Student: The target is a GIY-YIG nuclease family protein from Pacificispira spongiicola: MATMEDVQNIANEYAVRYGNMNMHWSDPWDIQCNFDQTWPNNGRPGCYAIFDHDLELIYIGKTNNLGKRLGDYFKVDPTDPTRKRGVPKIPEAWGAEPNFVLTVALDNAYEAPSLEEYLIEKFQPLGNTIGIKT

The starting design is a 93-residue minibinder: LSKKLSDKEVEEALRKKAEELAKEIREESANASSLQIIMNAFVKAADELVKLKREIEAVNGPSEEIYKHLKSAAGLLFKVYKEEQRKWKERNN

In silico complex, binder last:
């Protein structure tokens, strides 16, 4: 089971490999209790890691804008009295309900695809591999 | 660990560690100035629980039973996290 620390350590090792790539990590982020807060690293390109309630890693992705991507996934319905953030349309692709996110902002958007691929290869998250038939 | 643990010993080790870590979460949360402090305490505790699971796997080998015991123990930590979050919201209401 991959931890948040494992994801950070592996990404930082990758950054060293490319000659000191800058990694701007967020704090761990509870999706539900922060529904009124700006997403961590909002407006920045980078990668994100999605975890379930047991802190099991379920998905790794990349984006040109971390806050926009996460806000699109986890919209607040203004008519919902609980103000609960939603779950993405494809919850079966992730195989688990998301609860926490970790973001890393990068200086350049073109750095995100290679970091994402490296992390997916190392961790094989369920949400990145569920669609593979064997 | 120099010899394999029984399934009962694995369950007990993970559960007792989770109970110890739950106490640490409560202690760090008692005077927390923010929900982020409580979240960080939970993440730290979960990381330590996985570290113990890896120590067991280094001796026993990985198994579905060890994984199930880890998930049960992690569930205890999540319950404590949610309770401390609820308490924080009540005192900062």
């Amino acid at each position: 089971m991959a931890t948040m620390e494992d994801v950070q350590n592996i990404a930082n090792e990758y950054a060293v490999r490319y000659g000191n790539m800058n990694m701007h990590w967020s704090d761990p982020w509870d999706i539900q209790c922060n529904f009124d807060q700006t997403w961590p690293n909002n407006g920045r390109p980078g990668c994100y890691a999605i975890f379930d309630h047991d802190l099991e890693l379920i998905y790794i992705g990349k984006t040109n804008n971390l806050g926009k991507r996460l806000g699109d996934y986890f919209k607040v319905d203004p008519t919902d009295p609980t103000r609960k953030r939603g779950v993405p349309k494809i919850p079966e692709a992730w195989g688990a309900e998301p609860n926490f996110v970790l973001t890393v902002a990068l200086d350049n958007a073109y750095e995100a695809p290679s970091l994402e691929e490296y992390l997916i290869e190392k961790f094989q998250p369920l949400g990145n591999t569920i669609g593979i038939k064997t | 660990l120099s010899k394999k643990l029984s399934d009962k010993e694995v369950e007990e080790a993970l559960r007792k560690k989770a109970e110890e870590l739950a106490k640490e979460i409560r202690e760090e949360s008692a005077n927390a100035s923010s929900l982020q402090i409580i979240m960080n305490a939970f993440v730290k505790a979960a990381d330590e629980l996985v570290k113990l699971k890896r120590e067991i796997e280094a001796v026993n080998g990985p198994s579905e039973e060890i994984y199930k015991h880890l998930k049960s123990a992690a569930g205890l930590l999540f319950k404590v996290y949610k309770e401390e979050q609820r308490k924080w919201k009540e005192r900062n209401n």

What does the site look like?

Tutor: It is mostly loops. The target offers nonpolar surface at Met1, Met4, Pro28, Leu55 and Phe100, among many acidic residues, including Glu5, Asp6, Asp27, Asp30, Asp54 and Glu56. The binder meets it with helices 2 and 3. Structures and outcomes alike are computed, not measured, with each effect resting on how a predicted interface scores.

Student: Taking the best design so far as the parent, how does p.Gln36Phe/p.Asp47Ser fare?

Tutor: It underperforms badly in silico. In the parent's helix 2, Gln36 lies against target Asp27 and hydrogen-bonds to the backbone of target Pro28, while Asp47 rests on target Thr3. The mutant cannot be placed reliably on the target, and neither change can be blamed alone.

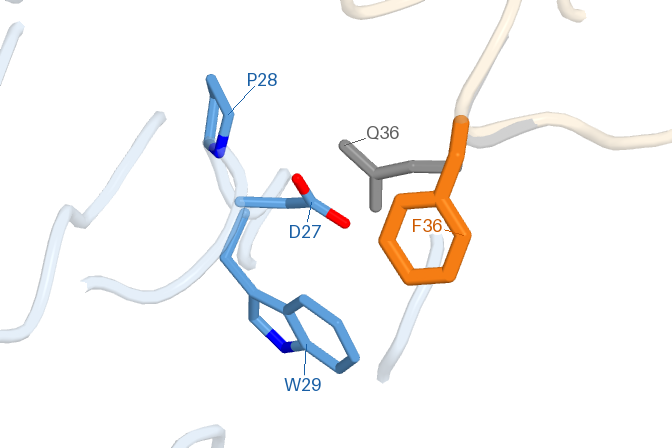
The p.Gln36Phe change, overlaid on the parent's pose near target Asp27, Pro28 and Trp29, with the old side chain gray, the new one orange and target residues blue. Each close-up shows one of several predicted models, with close polar atoms joined by dashes; a bond that most other predictions lack is treated as absent in the text.

Student: What about p.Arg54Ser/p.Phe78Glu?

Tutor: It is predicted to diminish binding greatly. The parent's Arg54, in helix 2, bonds to the backbone of target Met1 and pairs with target Asp6. Its Phe78, in helix 3, covers target His53 and Phe100. No dependable arrangement emerges for the mutant. Removing a positive charge while adding a negative one plausibly suits this acidic surface poorly.

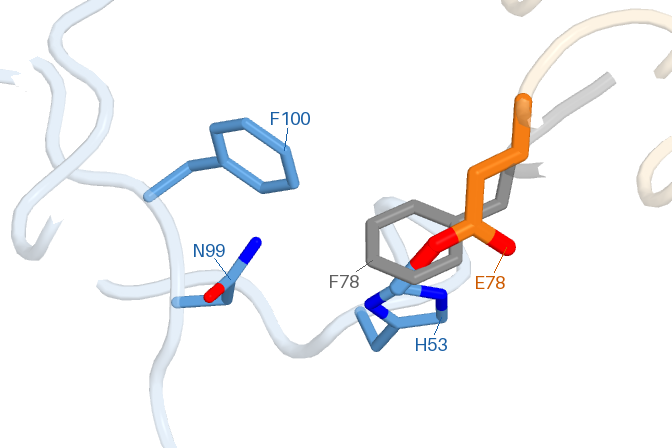
The p.Phe78Glu change beside target His53, Asn99 and Phe100.

Student: And p.Val43Met/p.Phe78Gln?

Tutor: That mutant is far inferior by the score. Binder Val43, in helix 2, nestles among target Met4, Pro28 and Leu55. Methionine may crowd that spot, and glutamine gives up the aromatic ring at binder position 78, but the mutant's placement is too uncertain to confirm either explanation.

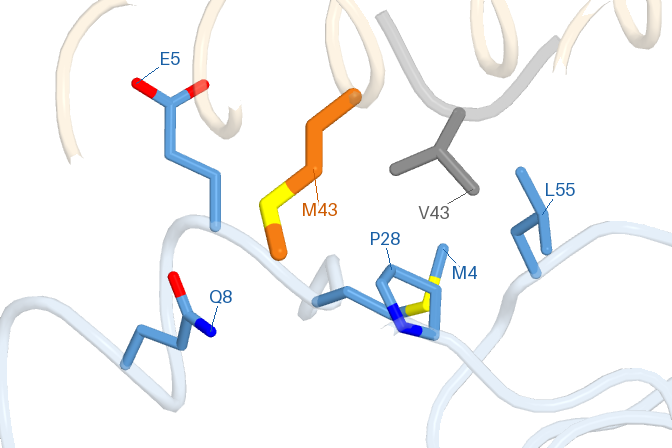
The p.Val43Met change among target Met4, Pro28 and Leu55.

Student: What does p.Arg54Lys do?

Tutor: It is expected to reduce affinity. Lysine keeps the salt bridge to target Asp6 but loses the hydrogen bond to the target's Met1 backbone. Binder Met39 also shifts from target Pro28 and Phe100 to Asp30. Charge alone seems insufficient here, perhaps because arginine's broad guanidinium group can serve both partners at once.

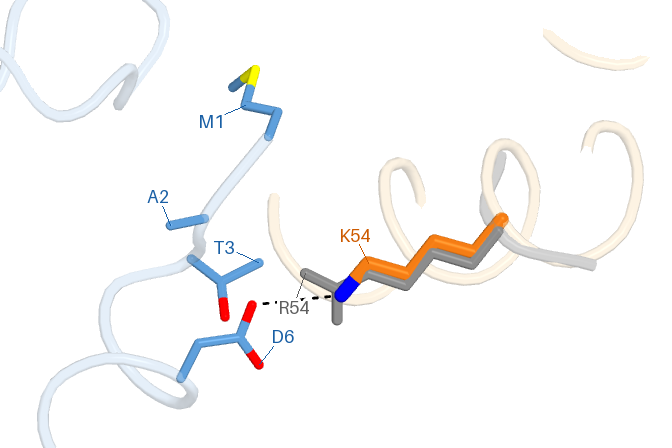
The p.Arg54Lys change near target Met1, Thr3 and Asp6.

Student: How about p.Gln36Val?

Tutor: It is computed to be unfavorable. Valine still touches target Asp27, but its side chain cannot hydrogen-bond to the target's Pro28 backbone, which probably matters. Binder Met39 also leaves target Pro28 and Phe100 for Trp29 and Asp30.

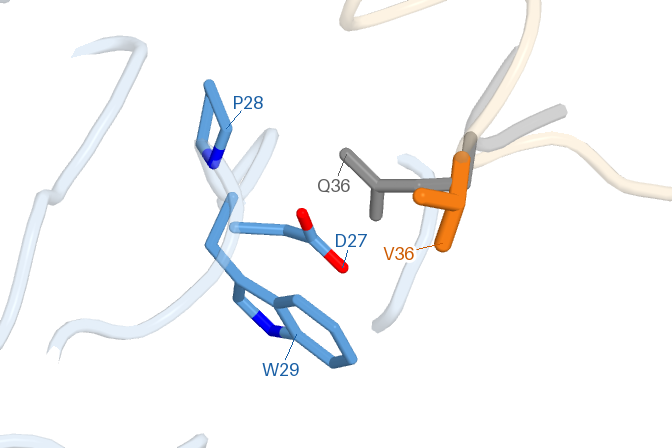
The p.Gln36Val change beside target Asp27, Pro28 and Trp29.

Student: What happens with p.Tyr67Asn/p.Tyr81His?

Tutor: Binding is predicted to diminish sharply. In the parent's helix 3, Tyr67 hydrogen-bonds to target Glu56 and lies against it, while Tyr81 bonds to target Asp30 and leans on target Phe100. In the mutant, Asn67 has no lasting contact and His81 only grazes the old partners. The shorter side chains probably lack the reach, though their effects cannot be separated.

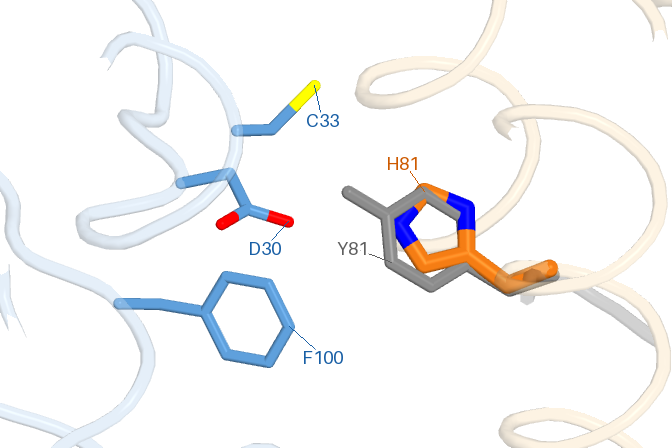
The p.Tyr81His change near target Asp30, Cys33 and Phe100.

Student: And p.Ala46Lys?

Tutor: It outperforms the starting design in silico and becomes the parent. Alanine at this helix 2 position scarcely reaches target Leu55. Lysine lies against that leucine and hydrogen-bonds to the backbone of target Asp54, so both its hydrocarbon stem and its amine appear useful. This apparently outweighs losses nearby: binder Lys71 gives up its salt bridge to target Asp52, and neither it nor binder Ala74 still packs against target Asp54.

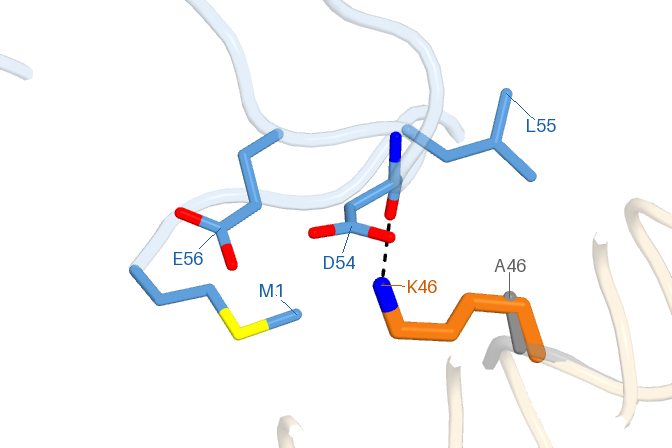
The p.Ala46Lys change beside target Asp54, Leu55 and Glu56.

Student: How does p.Lys51Asn/p.Tyr67Phe compare?

Tutor: It is inferior by the score and is dropped. Binder Lys51, in helix 2, only brushes target Glu5, and asparagine finds no stable partner. Binder Phe67 lacks the hydroxyl that bonds to target Glu56, and it merely skims that residue and target Met1. The lost bond is a plausible cause, but this pair does not isolate it.

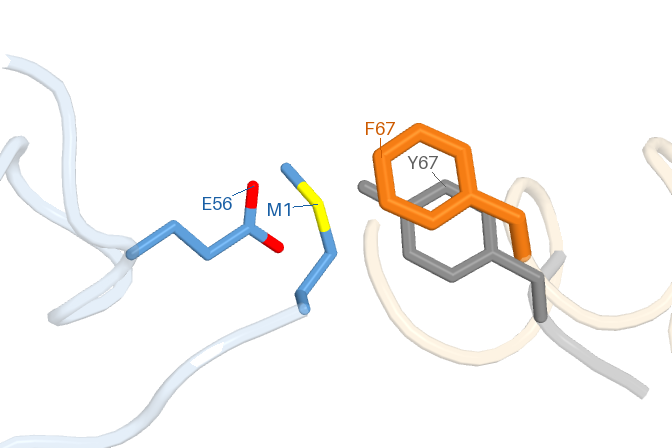
The p.Tyr67Phe change near target Met1 and Glu56.

Student: What about p.Asn40Val?

Tutor: It is computed to be strongly unfavorable. Binder Asn40, in helix 2, makes only glancing contact with target Asp27 and Pro28, and valine makes none consistently. The contacts do not explain so large an effect.

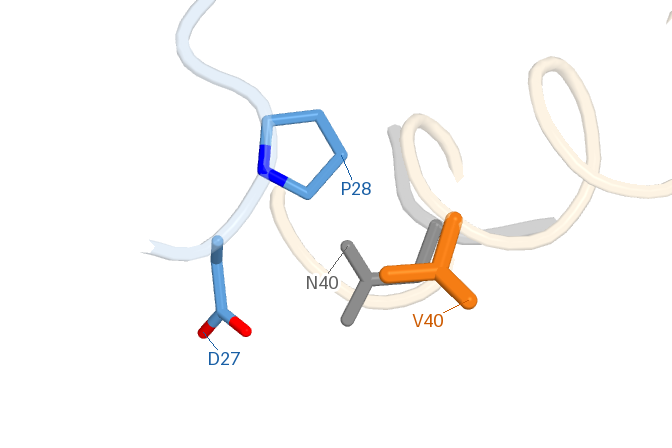
The p.Asn40Val change beside target Asp27 and Pro28.

Student: What does p.Phe78Arg do?

Tutor: It is predicted to boost binding, and it joins Lys46 in the parent. Arginine preserves the packing against target His53 and adds a salt bridge to target Asp54. A long, positive side chain seems well matched to this acidic loop.

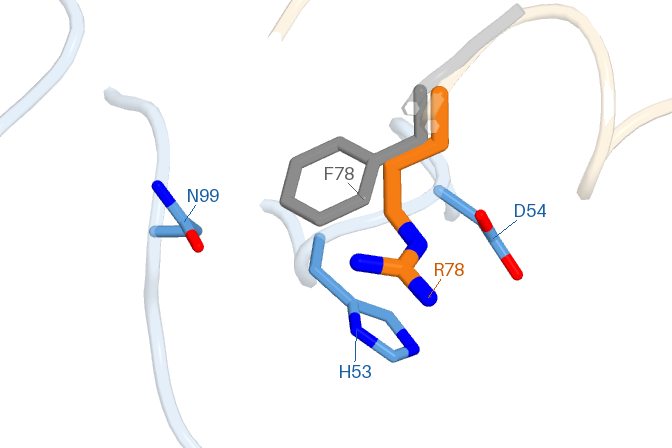
The p.Phe78Arg change near target His53, Asp54 and Asn99.

Student: And p.Lys51Glu?

Tutor: The score is essentially unchanged, so the parent stays. In this parent, Lys51 forms a salt bridge with target Glu5. Glutamate holds no regular contact with the target, yet reversing the charge has little apparent cost.

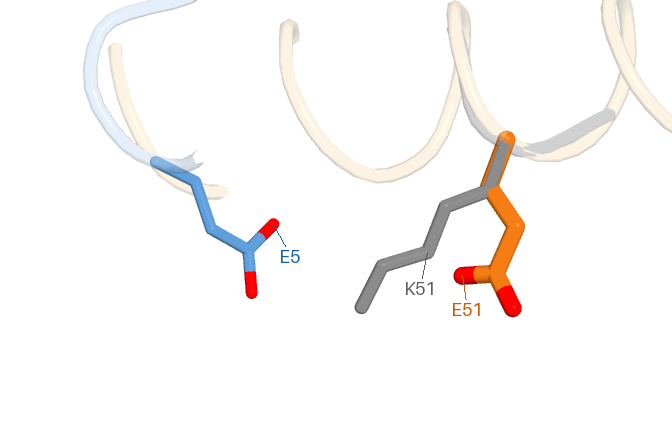
The p.Lys51Glu change beside target Glu5.

Student: How about p.Lys51Ser?

Tutor: It also comes out about level in silico and is not kept. Serine likewise loses the bridge to target Glu5. That pairing probably contributes little, as is common for salt bridges exposed to water.

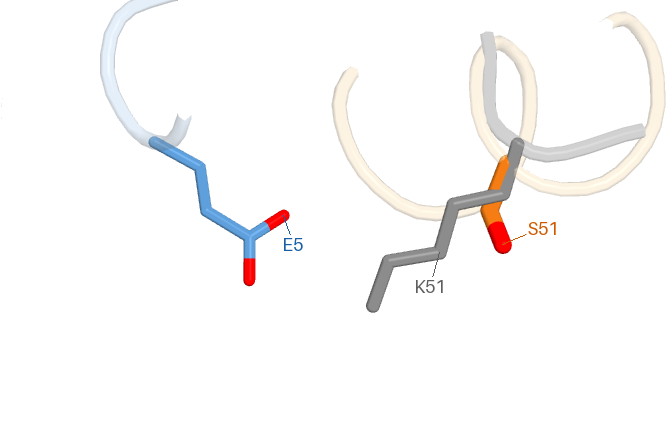
The p.Lys51Ser change beside target Glu5.

Student: What happens with p.Gln36Tyr?

Tutor: This mutant underperforms in silico. Tyrosine settles against target Trp29, giving up glutamine's contact with target Asp27 and its bond to the Pro28 backbone. Binder Asn40 gains contact with target Pro28, and binder Lys82 pairs with target Asp30, but these apparently fail to compensate.

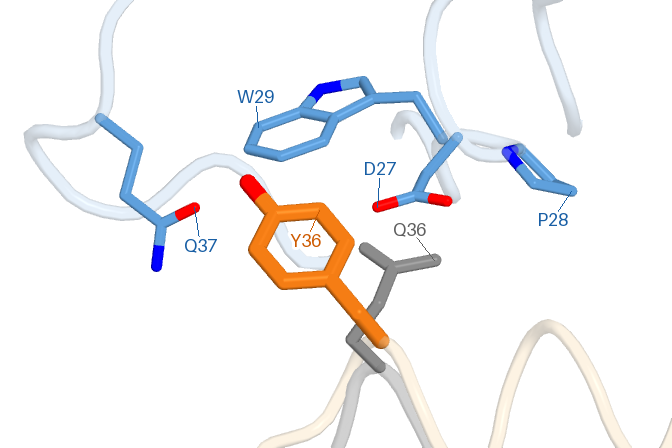
The p.Gln36Tyr change near target Asp27, Pro28 and Trp29.

Student: And p.Arg78Lys?

Tutor: It is computed to be roughly neutral, and arginine stays. Lysine retains the salt bridge to target Asp54 but not the packing on target His53, while binder Met39 picks up target Cys33. This suggests that positive charge is the main asset at binder position 78, unlike position 54, where the same swap is unfavorable.

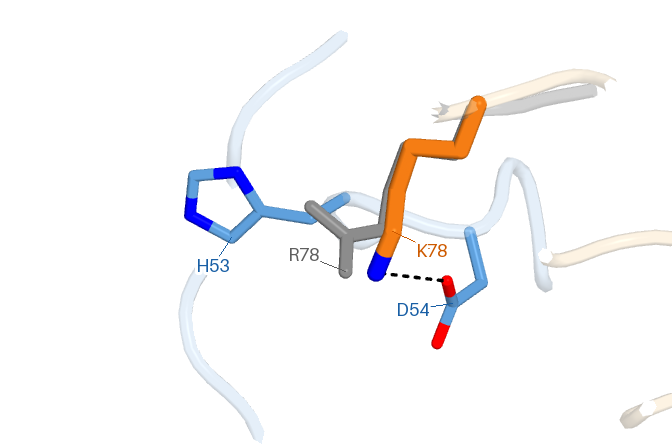
The p.Arg78Lys change beside target His53 and Asp54.

Student: How does p.Gln36His fare?

Tutor: It is expected to reduce affinity. Like tyrosine, histidine moves onto target Trp29 and away from Asp27 and Pro28. Valine, tyrosine and histidine all lose the backbone hydrogen bond, making that the likeliest shared explanation.

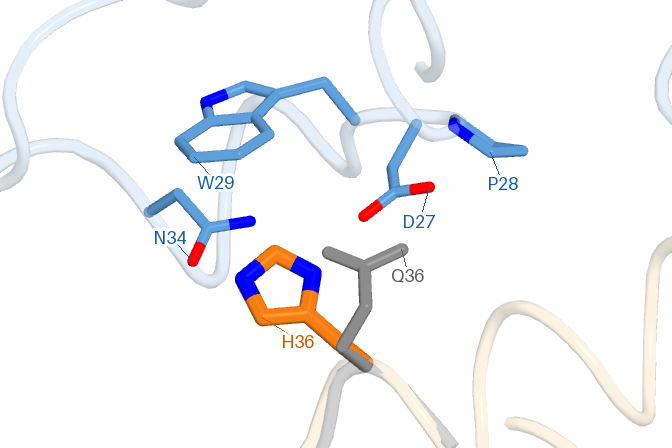
The p.Gln36His change near target Asp27, Pro28 and Trp29.

Student: What about p.Met39Ile/p.Asp47Glu?

Tutor: It is superior by the score, and both helix 2 changes are kept. The parent's Met39 touches target Pro28, Trp29 and Asp30, and isoleucine retains Pro28 and Asp30. The parent's Asp47 lies against target Glu5. Glutamate keeps that contact, reaches target Thr3 and hydrogen-bonds to the Glu5 backbone, although the like charges remain close. Its extra length may help, but neither change can be credited alone.

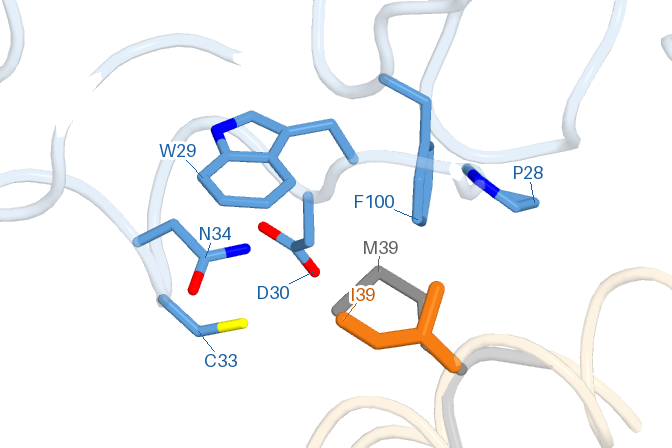
The p.Met39Ile change among target Pro28, Trp29, Asp30 and Phe100.

Student: Which design comes out best overall?

Tutor: The one carrying p.Met39Ile/p.Ala46Lys/p.Asp47Glu/p.Phe78Arg. It far outperforms the starting design in silico, and its interface is predicted with confidence. Its sequence is: LSKKLSDKEVEEALRKKAEELAKEIREESANASSLQIIINAFVKAKEELVKLKREIEAVNGPSEEIYKHLKSAAGLLRKVYKEEQRKWKERNN

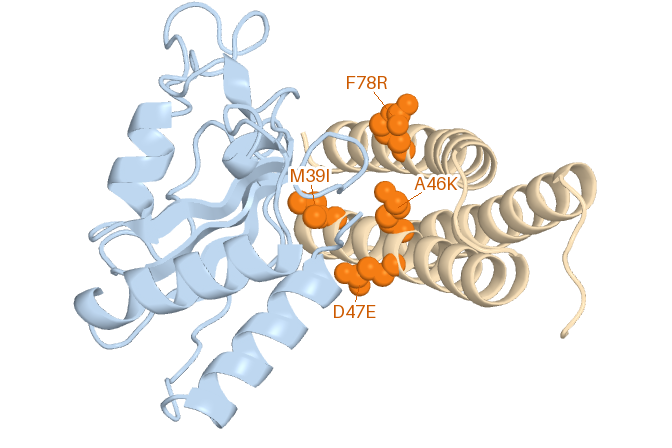
The whole final complex, with the target pale blue, the binder pale orange and the side chains that differ from the start as orange spheres.

Student: So what does this target want from a binder?

Tutor: The predictions favor a nonpolar center surrounded by long polar side chains. In the modelled center, binder Ile39, Phe42 and Val43 together cover target Met4, Pro28, Leu55 and Phe100. Around it, hydrogen bonds to the target's backbone recur, from binder Gln36, Lys46, Arg54 and Glu47, though the support for Glu47 is shared with Ile39. Binder position 78 favors arginine or lysine facing target Asp54. Tyrosines at binder positions 67 and 81 reach target Glu56 and Asp30 and look worth keeping, on the evidence of paired changes. Binder position 51 tolerates glutamate or serine.

The predictions argue against replacing binder Gln36 with valine or a ring, putting valine in place of Asn40, or treating lysine as equivalent to Arg54. With less certainty, since these come in pairs, they also disfavor enlarging Val43, shortening those tyrosines, and putting glutamate or glutamine at position 78.